Variants of a minibinder against a tautomerase-like protein

The target, a 4-oxalocrotonate tautomerase-like domain-containing protein: MPCVEIKIIEGELSKEETRKLITDVTDVFVSYLGENMRSCIWVIVQEIKDGNFGAGGQVCELKDIRAIQAGTTEKAE

The starting binder, 87 residues long: SNRMRDKLLLVFLALRSGGKSYNLVNAIVVTEEGTSTYRFLVEVDKDGNGTEVPESKWSKILKSARRGKRPSRKAILLVLKEIIKLV

Co-folded model of the target and the binder:
Amino acid sequence: MPCVEIKIIEGELSKEETRKLITDVTDVFVSYLGENMRSCIWVIVQEIKDGNFGAGGQVCELKDIRAIQAGTTEKAE
Amino acid sequence: SNRMRDKLLLVFLALRSGGKSYNLVNAIVVTEEGTSTYRFLVEVDKDGNGTEVPESKWSKILKSARRGKRPSRKAILLVLKEIIKLV
């Protein structure tokens, strides 16, 4: 069962935008997997409050995001 | 892969740099073979349309970036479609 989690840091989506996002994401997966998979696709959208995201044991700042982007983790796992 | 236990995690951060809006996206794909990560920087116009930023431009944009106020639904979909091509 495909499970899609979308975490949005310090972002707000209206209820209407969230509903459209869930529908649109589901439709993309159905276009790839076939209509019979629609009922098996879960989409979770969650806002992450400011201060609730950390990397390497620190609350994530813009410099930390840059360091993660520049790191070698793309193929490491 | 057609694994029913596959998981996709997308983490979106809205940014502003040089008077333009961007979404920085970290995508984590988990399969039985392991975990893969992908990163995208998407420039977002006034209508919410996204254009993928070439990696050669990321450092300049990110050095002067500050927090933005919202992610773009269209940018999220663009990233998703790119990830599906990779798996």
């Amino acid at each position: 069962m495909p499970c899609v989690e979308i975490k949005i840091i310090e972002g707000e989506l209206s209820k209407e935008e969230t509903r459209k996002l869930i529908t649109d994401v589901t439709d993309v997966f159905v276009s790839y997997l076939g209509e019979n998979m629609r009922s098996c696709i879960w989409v979770i959208v969650q806002e992450i409050k400011d201060g609730n995201f950390g990397a390497g044991g620190q609350v994530c700042e813009l410099k930390d995001i840059r360091a993660i982007q520049a790191g070698t983790t793309e193929k490491a796992e | 892969s057609n694994r029913m236990r596959d998981k996709l995690l997308l983490v979106f951060l809205a940014l502003r740099s040089g008077g333009k809006s961007y979404n920085l996206v970290n995508a984590i794909v988990v399969t039985e073979e392991g975990t893969s990560t992908y990163r995208f920087l998407v420039e977002v116009d006034k209508d919410g349309n996204g254009t993928e930023v070439p990696e050669s431009k990321w450092s300049k944009i990110l050095k002067s970036a500050r927090r933005g106020k919202r992610p773009s639904r269209k940018a999220i979909l663009l990233v998703l479609k790119e990830i599906i091509k990779l798996v």

The site comprises a target strand (C3 to I9), the loop after it, and a helical face bearing L21, D24, V25, V28, F29 and Y32, with I65 and R66 on another helix. The binder's first strand pairs with the target strand, and its second helix lies against the helical face. All structures and outcomes here are computed predictions, untested by experiment. Mutations always refer to the binder.

1. The first design combines T35R and P71V. T35, in the third strand, has no stable contact with the target, while loop residue P71 rests on the target's I8 and G11. Relative to the start, predicted binding improves greatly. R35 also lacks a partner, but V71 keeps I8 and forms a backbone hydrogen bond with target E12, as does the binder's A14. Valine supplies the backbone NH that proline lacks, a plausible explanation, although neither mutation is tested alone. Both are carried forward as the running best.

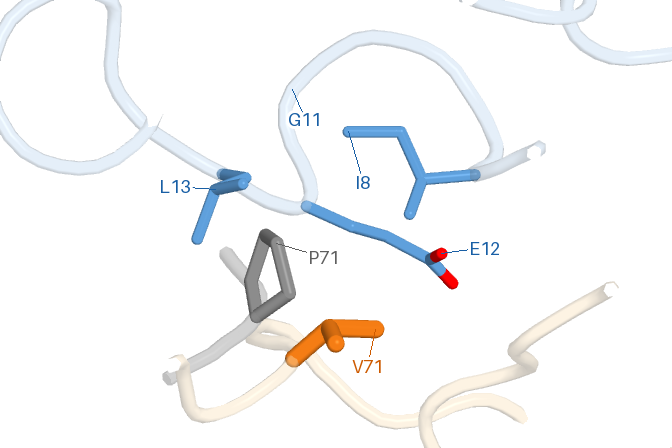
P71V beside target I8, G11, E12 and L13, with the old side chain gray, the new one orange and target residues blue. Here and below, any dashes link polar atoms that lie close in one sampled model; only those that persist from model to model count as bonds in the text.

2. A65M and R70Y alter loop residues that graze the target's I65 and E12, respectively. What the pair does, in the model, is leave binding about as it was. M65 finds no lasting partner and Y70 only brushes target G11 and E12, so the added bulk probably goes unburied. Neither is kept.

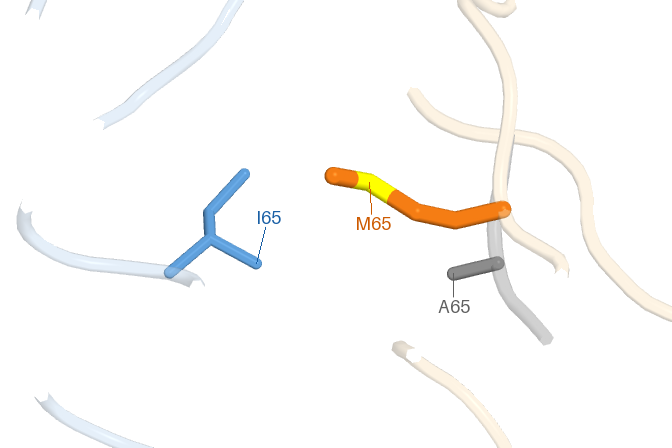
A65M and target I65.

3. K7F changes a strand residue that skims target C3, and L77H a helix residue lying against target D24 and V25. Together they are predicted to weaken binding sharply. F7 meets the target's C3 and E5, while H77 moves to V28, and the binder's A14 loses target E12. Polar histidine may fit the helical face less well than leucine, but F7 could share the blame. Both are dropped.

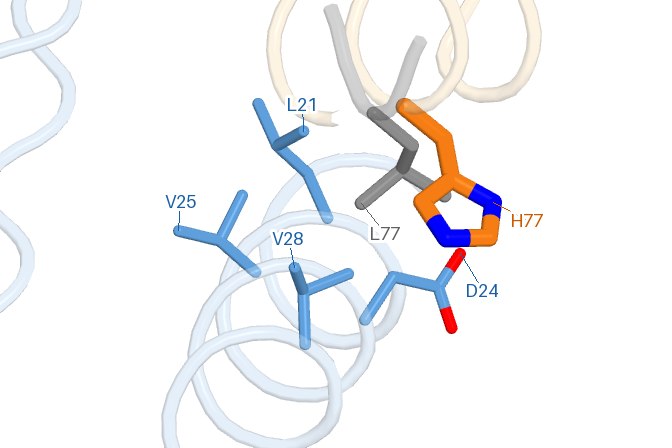
L77H with target L21, D24, V25 and V28.

4. R73A removes a helix arginine that forms salt bridges with target E17 and D24 and lies against L21 and the like-charged K20. The mutation likely disfavors complex formation, and R73 stays. Alanine scarcely reaches the target's L13 and L21. The lost bridges and packing apparently outweigh any relief from repulsion.

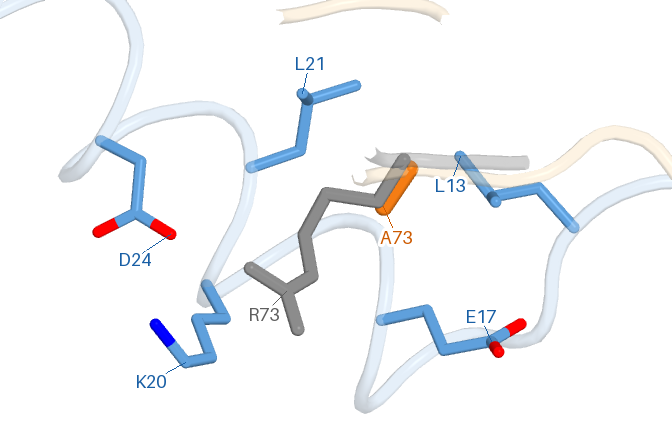
R73A with target L13, E17, K20, L21 and D24.

5. M4F replaces a loop methionine that touches target M37 and shares a backbone hydrogen bond with M1. Against the target, this form is expected to perform on a par with the running best. F4 settles against target P2, F29 and L33, perhaps an even trade for the old contacts. It is not retained.

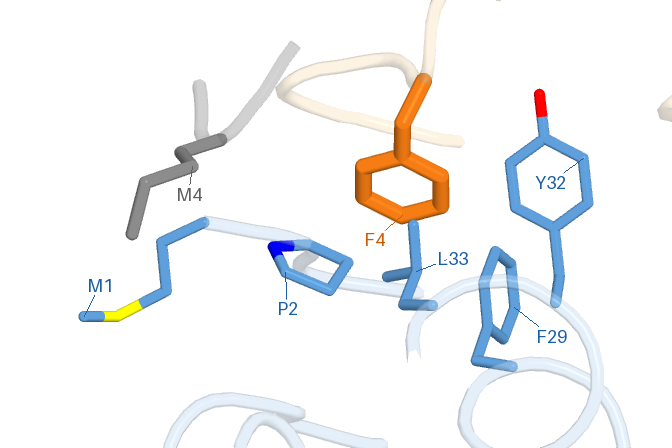
M4F near target M1, P2, F29, Y32 and L33, with the old binder laid onto the new pose.

6. L9P and A14R both fall in the first strand, where L9 contacts target E5 and K7 and A14 hydrogen-bonds to E12. Once they are in the sequence, predicted affinity is much lower. P9 hardly touches E5, R14 turns to target E10 and G11, and the binder's V71 loses its bond to E12. Lost strand packing and disturbed loop contacts could both contribute. Neither is kept.

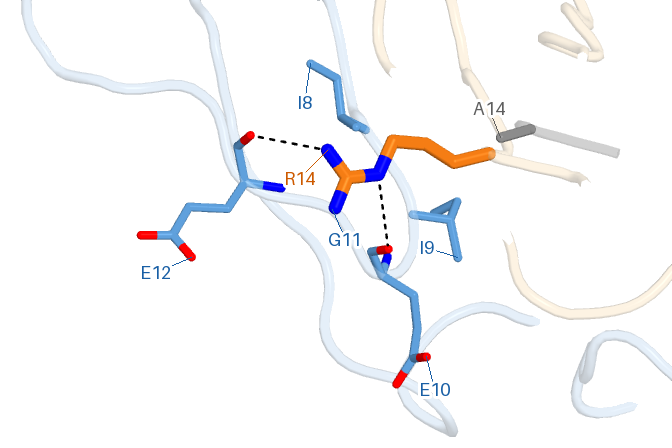
A14R with target I8 through E12.

7. R39D removes a third-strand arginine that hydrogen-bonds to the backbone of target G71, and W58R changes a first-helix residue with no regular target partner. Relative to the running best, modelled binding remains essentially unchanged. Neither new residue holds a contact, suggesting that the G71 bond is dispensable. The running best stands.

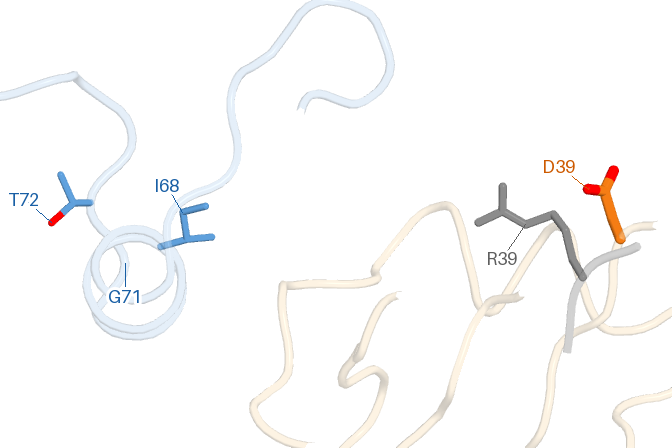
R39D with target I68, G71 and T72.

8. L15I alters a strand residue resting on target I65, and R73F replaces the arginine bridging target E17 and D24. What these mutations do is reduce predicted binding markedly. I15 only grazes the target's L62 and I65. F73 still lies against K20 and L21 but cannot form salt bridges, which, alongside R73A, suggests that charge matters here. Both are discarded.

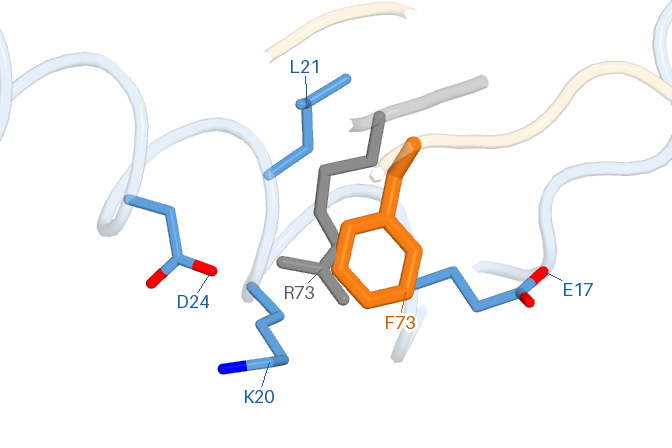
R73F with target E17, K20, L21 and D24.

9. K7R and L10P change the first strand, where K7 skims target C3, and L10 touches I6 and pairs with the backbones of E5 and K7. The pair has little effect on computed binding and is not kept. R7 still skims C3. P10, lacking an NH, loses the E5 bond but retains the other contacts. New packing elsewhere, including binder L8 against target F29, may compensate.

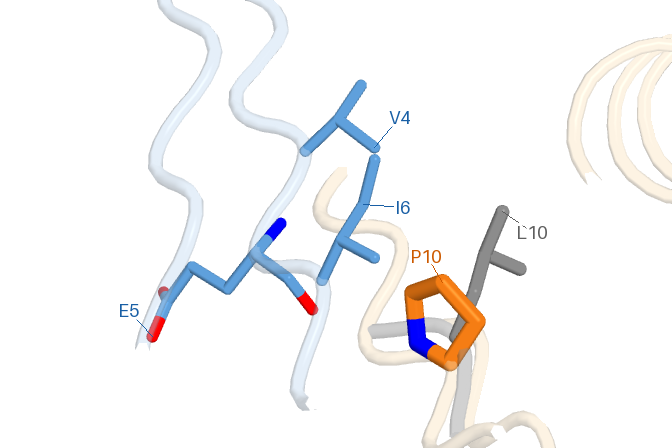
L10P with target V4, E5 and I6.

10. F12V shrinks a strand residue that touches target I6 and pairs with the backbone of K7, while R39E replaces the arginine bonded to target G71. The combination likely favors complex formation and becomes the running best. V12 keeps the backbone bond but leaves I6, and E39 has no stable partner. The binder shifts, bringing its L13 against target F53, while its A14 releases E12. These contacts do not clearly explain the gain.

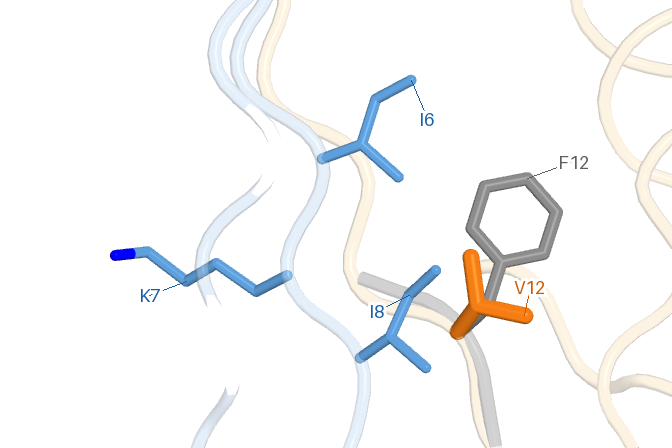
F12V with target I6, K7 and I8.

11. L77R replaces the helix leucine lying against target D24 and V25. This form is predicted to perform worse than the running best and is set aside. R77 gains a salt bridge to D24 but loses V25, and the binder moves. Histidine also lost V25, so nonpolar packing seems more valuable here than a charge pair.

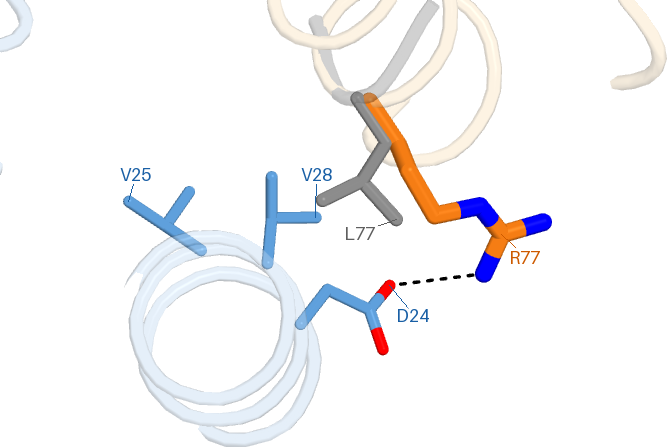
L77R with target D24, V25 and V28.

12. E39W changes a residue without a lasting target contact, and L62T a first-helix leucine resting on target R66. With both in place, expected affinity is far lower, and neither is kept. The binder can no longer be placed reliably, so contacts offer no explanation. Threonine may destabilize the helix, or tryptophan may be too bulky.

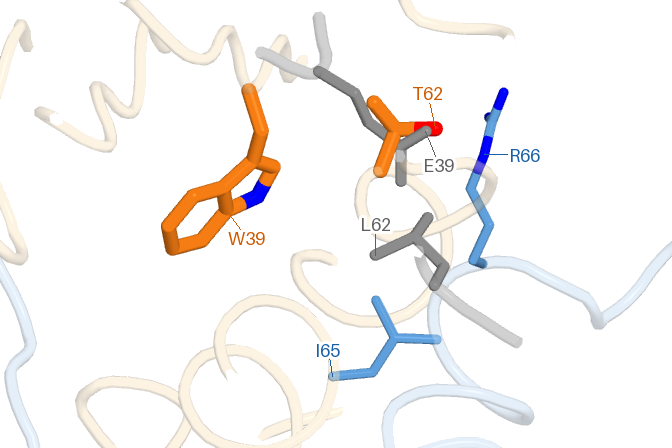
L62T and E39W with target I65 and R66, the variant laid onto the earlier design's pose.

13. D6E and V71L lengthen residues that form backbone hydrogen bonds with target C3 and E12, respectively. Relative to the running best, predicted binding deteriorates. The binder shifts and both bonds disappear, although L71 still lies against the target's I8, G11 and E12. The longer side chains may pull the backbones out of alignment. Both are dropped.

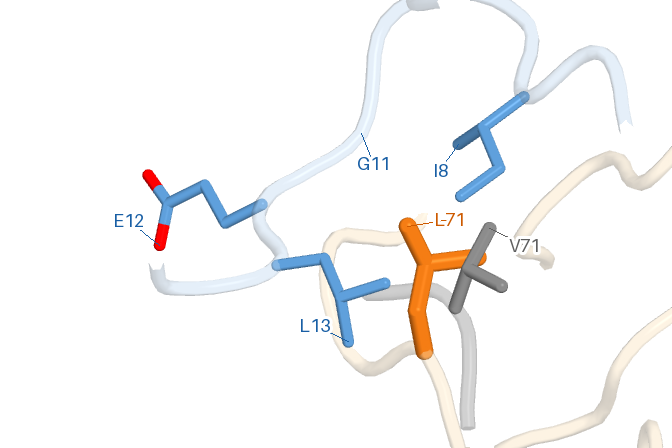
V71L with target I8, G11, E12 and L13.

14. E39K and L62V replace the unpartnered glutamate and the leucine resting on target R66. What they do, basically, is leave computed binding as it was. In a shifted pose, K39 brushes the target's I68 and T72 through K75, and V62 brushes I65 and Q69. Neither position seems to demand one exact side chain. The running best is unchanged.

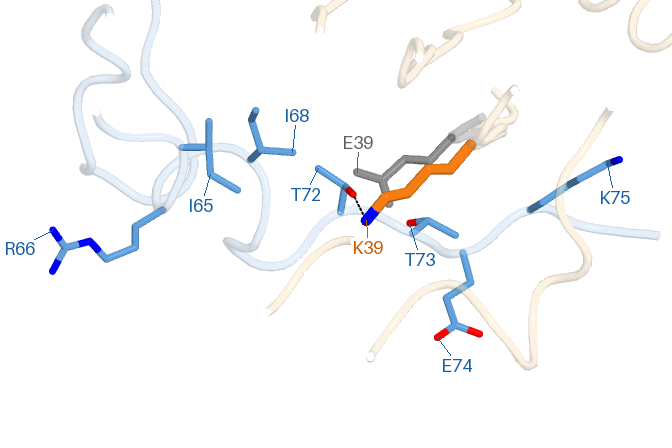
E39K with target I65, R66, I68 and T72 through K75.

15. R5I replaces a loop arginine that only grazes target M1. The mutation improves predicted binding and joins the running best. I5 nestles against the target's F29 and Y32, probably burying aromatic surface that arginine left uncovered.

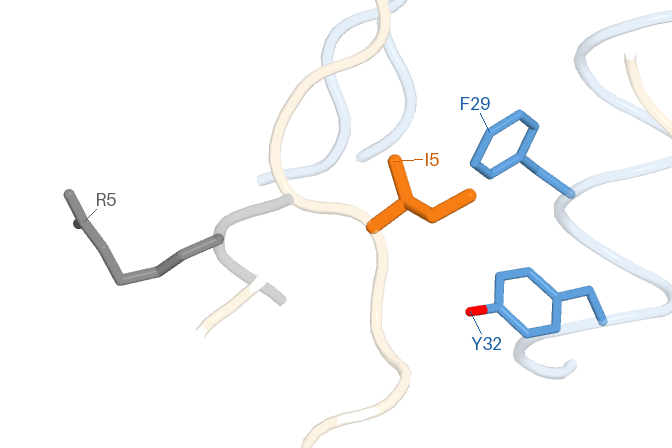
R5I near target F29 and Y32, with the old binder laid onto the new pose.

16. L80E replaces a helix leucine in contact with target V25, V28 and F29. It is predicted to disfavor complex formation strongly and is rejected. No dependable bound arrangement emerges, presumably because burying a carboxylate among nonpolar side chains is costly.

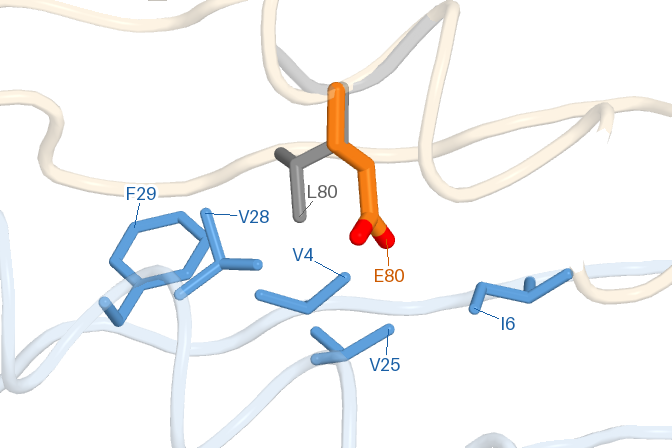
L80E with target V4, I6, V25, V28 and F29, the variant laid onto the earlier design's pose.

The best overall is design 15, which carries R5I, F12V, T35R, R39E and P71V. Its interface is modelled with confidence, and it is predicted to bind far better than the start.

Its sequence: SNRMIDKLLLVVLALRSGGKSYNLVNAIVVTEEGRSTYEFLVEVDKDGNGTEVPESKWSKILKSARRGKRVSRKAILLVLKEIIKLV

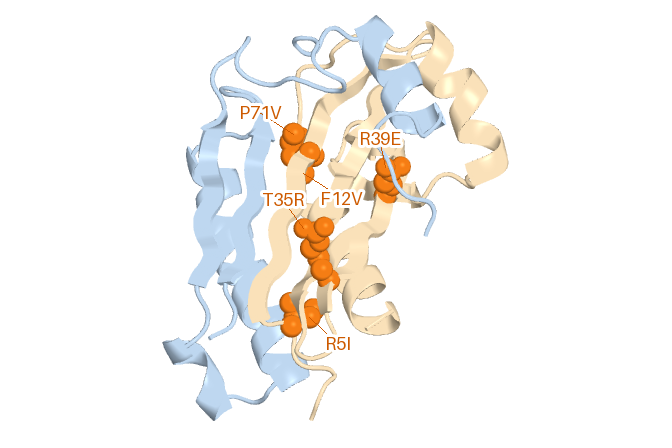
The final complex, with the target pale blue, the binder pale orange and side chains that differ from the start as orange spheres.

The predictions favor a binder whose residues 6, 8, 10 and 12 pair through their backbones with the target's C3, E5 and K7. Beside this strand, nonpolar I76, L77, L80 and I84 cover the target's helical face, and isoleucine at position 5 adds packing against F29 and Y32. Position 73 favors arginine, which reaches target E17 and D24. Position 71 appears best served by valine, its backbone bonded to target E12, though that evidence comes from paired mutations.

The same predictions argue against polar or charged residues at binder positions 77 and 80, against removing the charge at 73, and against disturbing the backbone bonds at 6 and 71. Proline in the pairing strand calls for caution: the design carrying it at position 10 holds level, whereas the one combining it at position 9 with A14R fares far worse.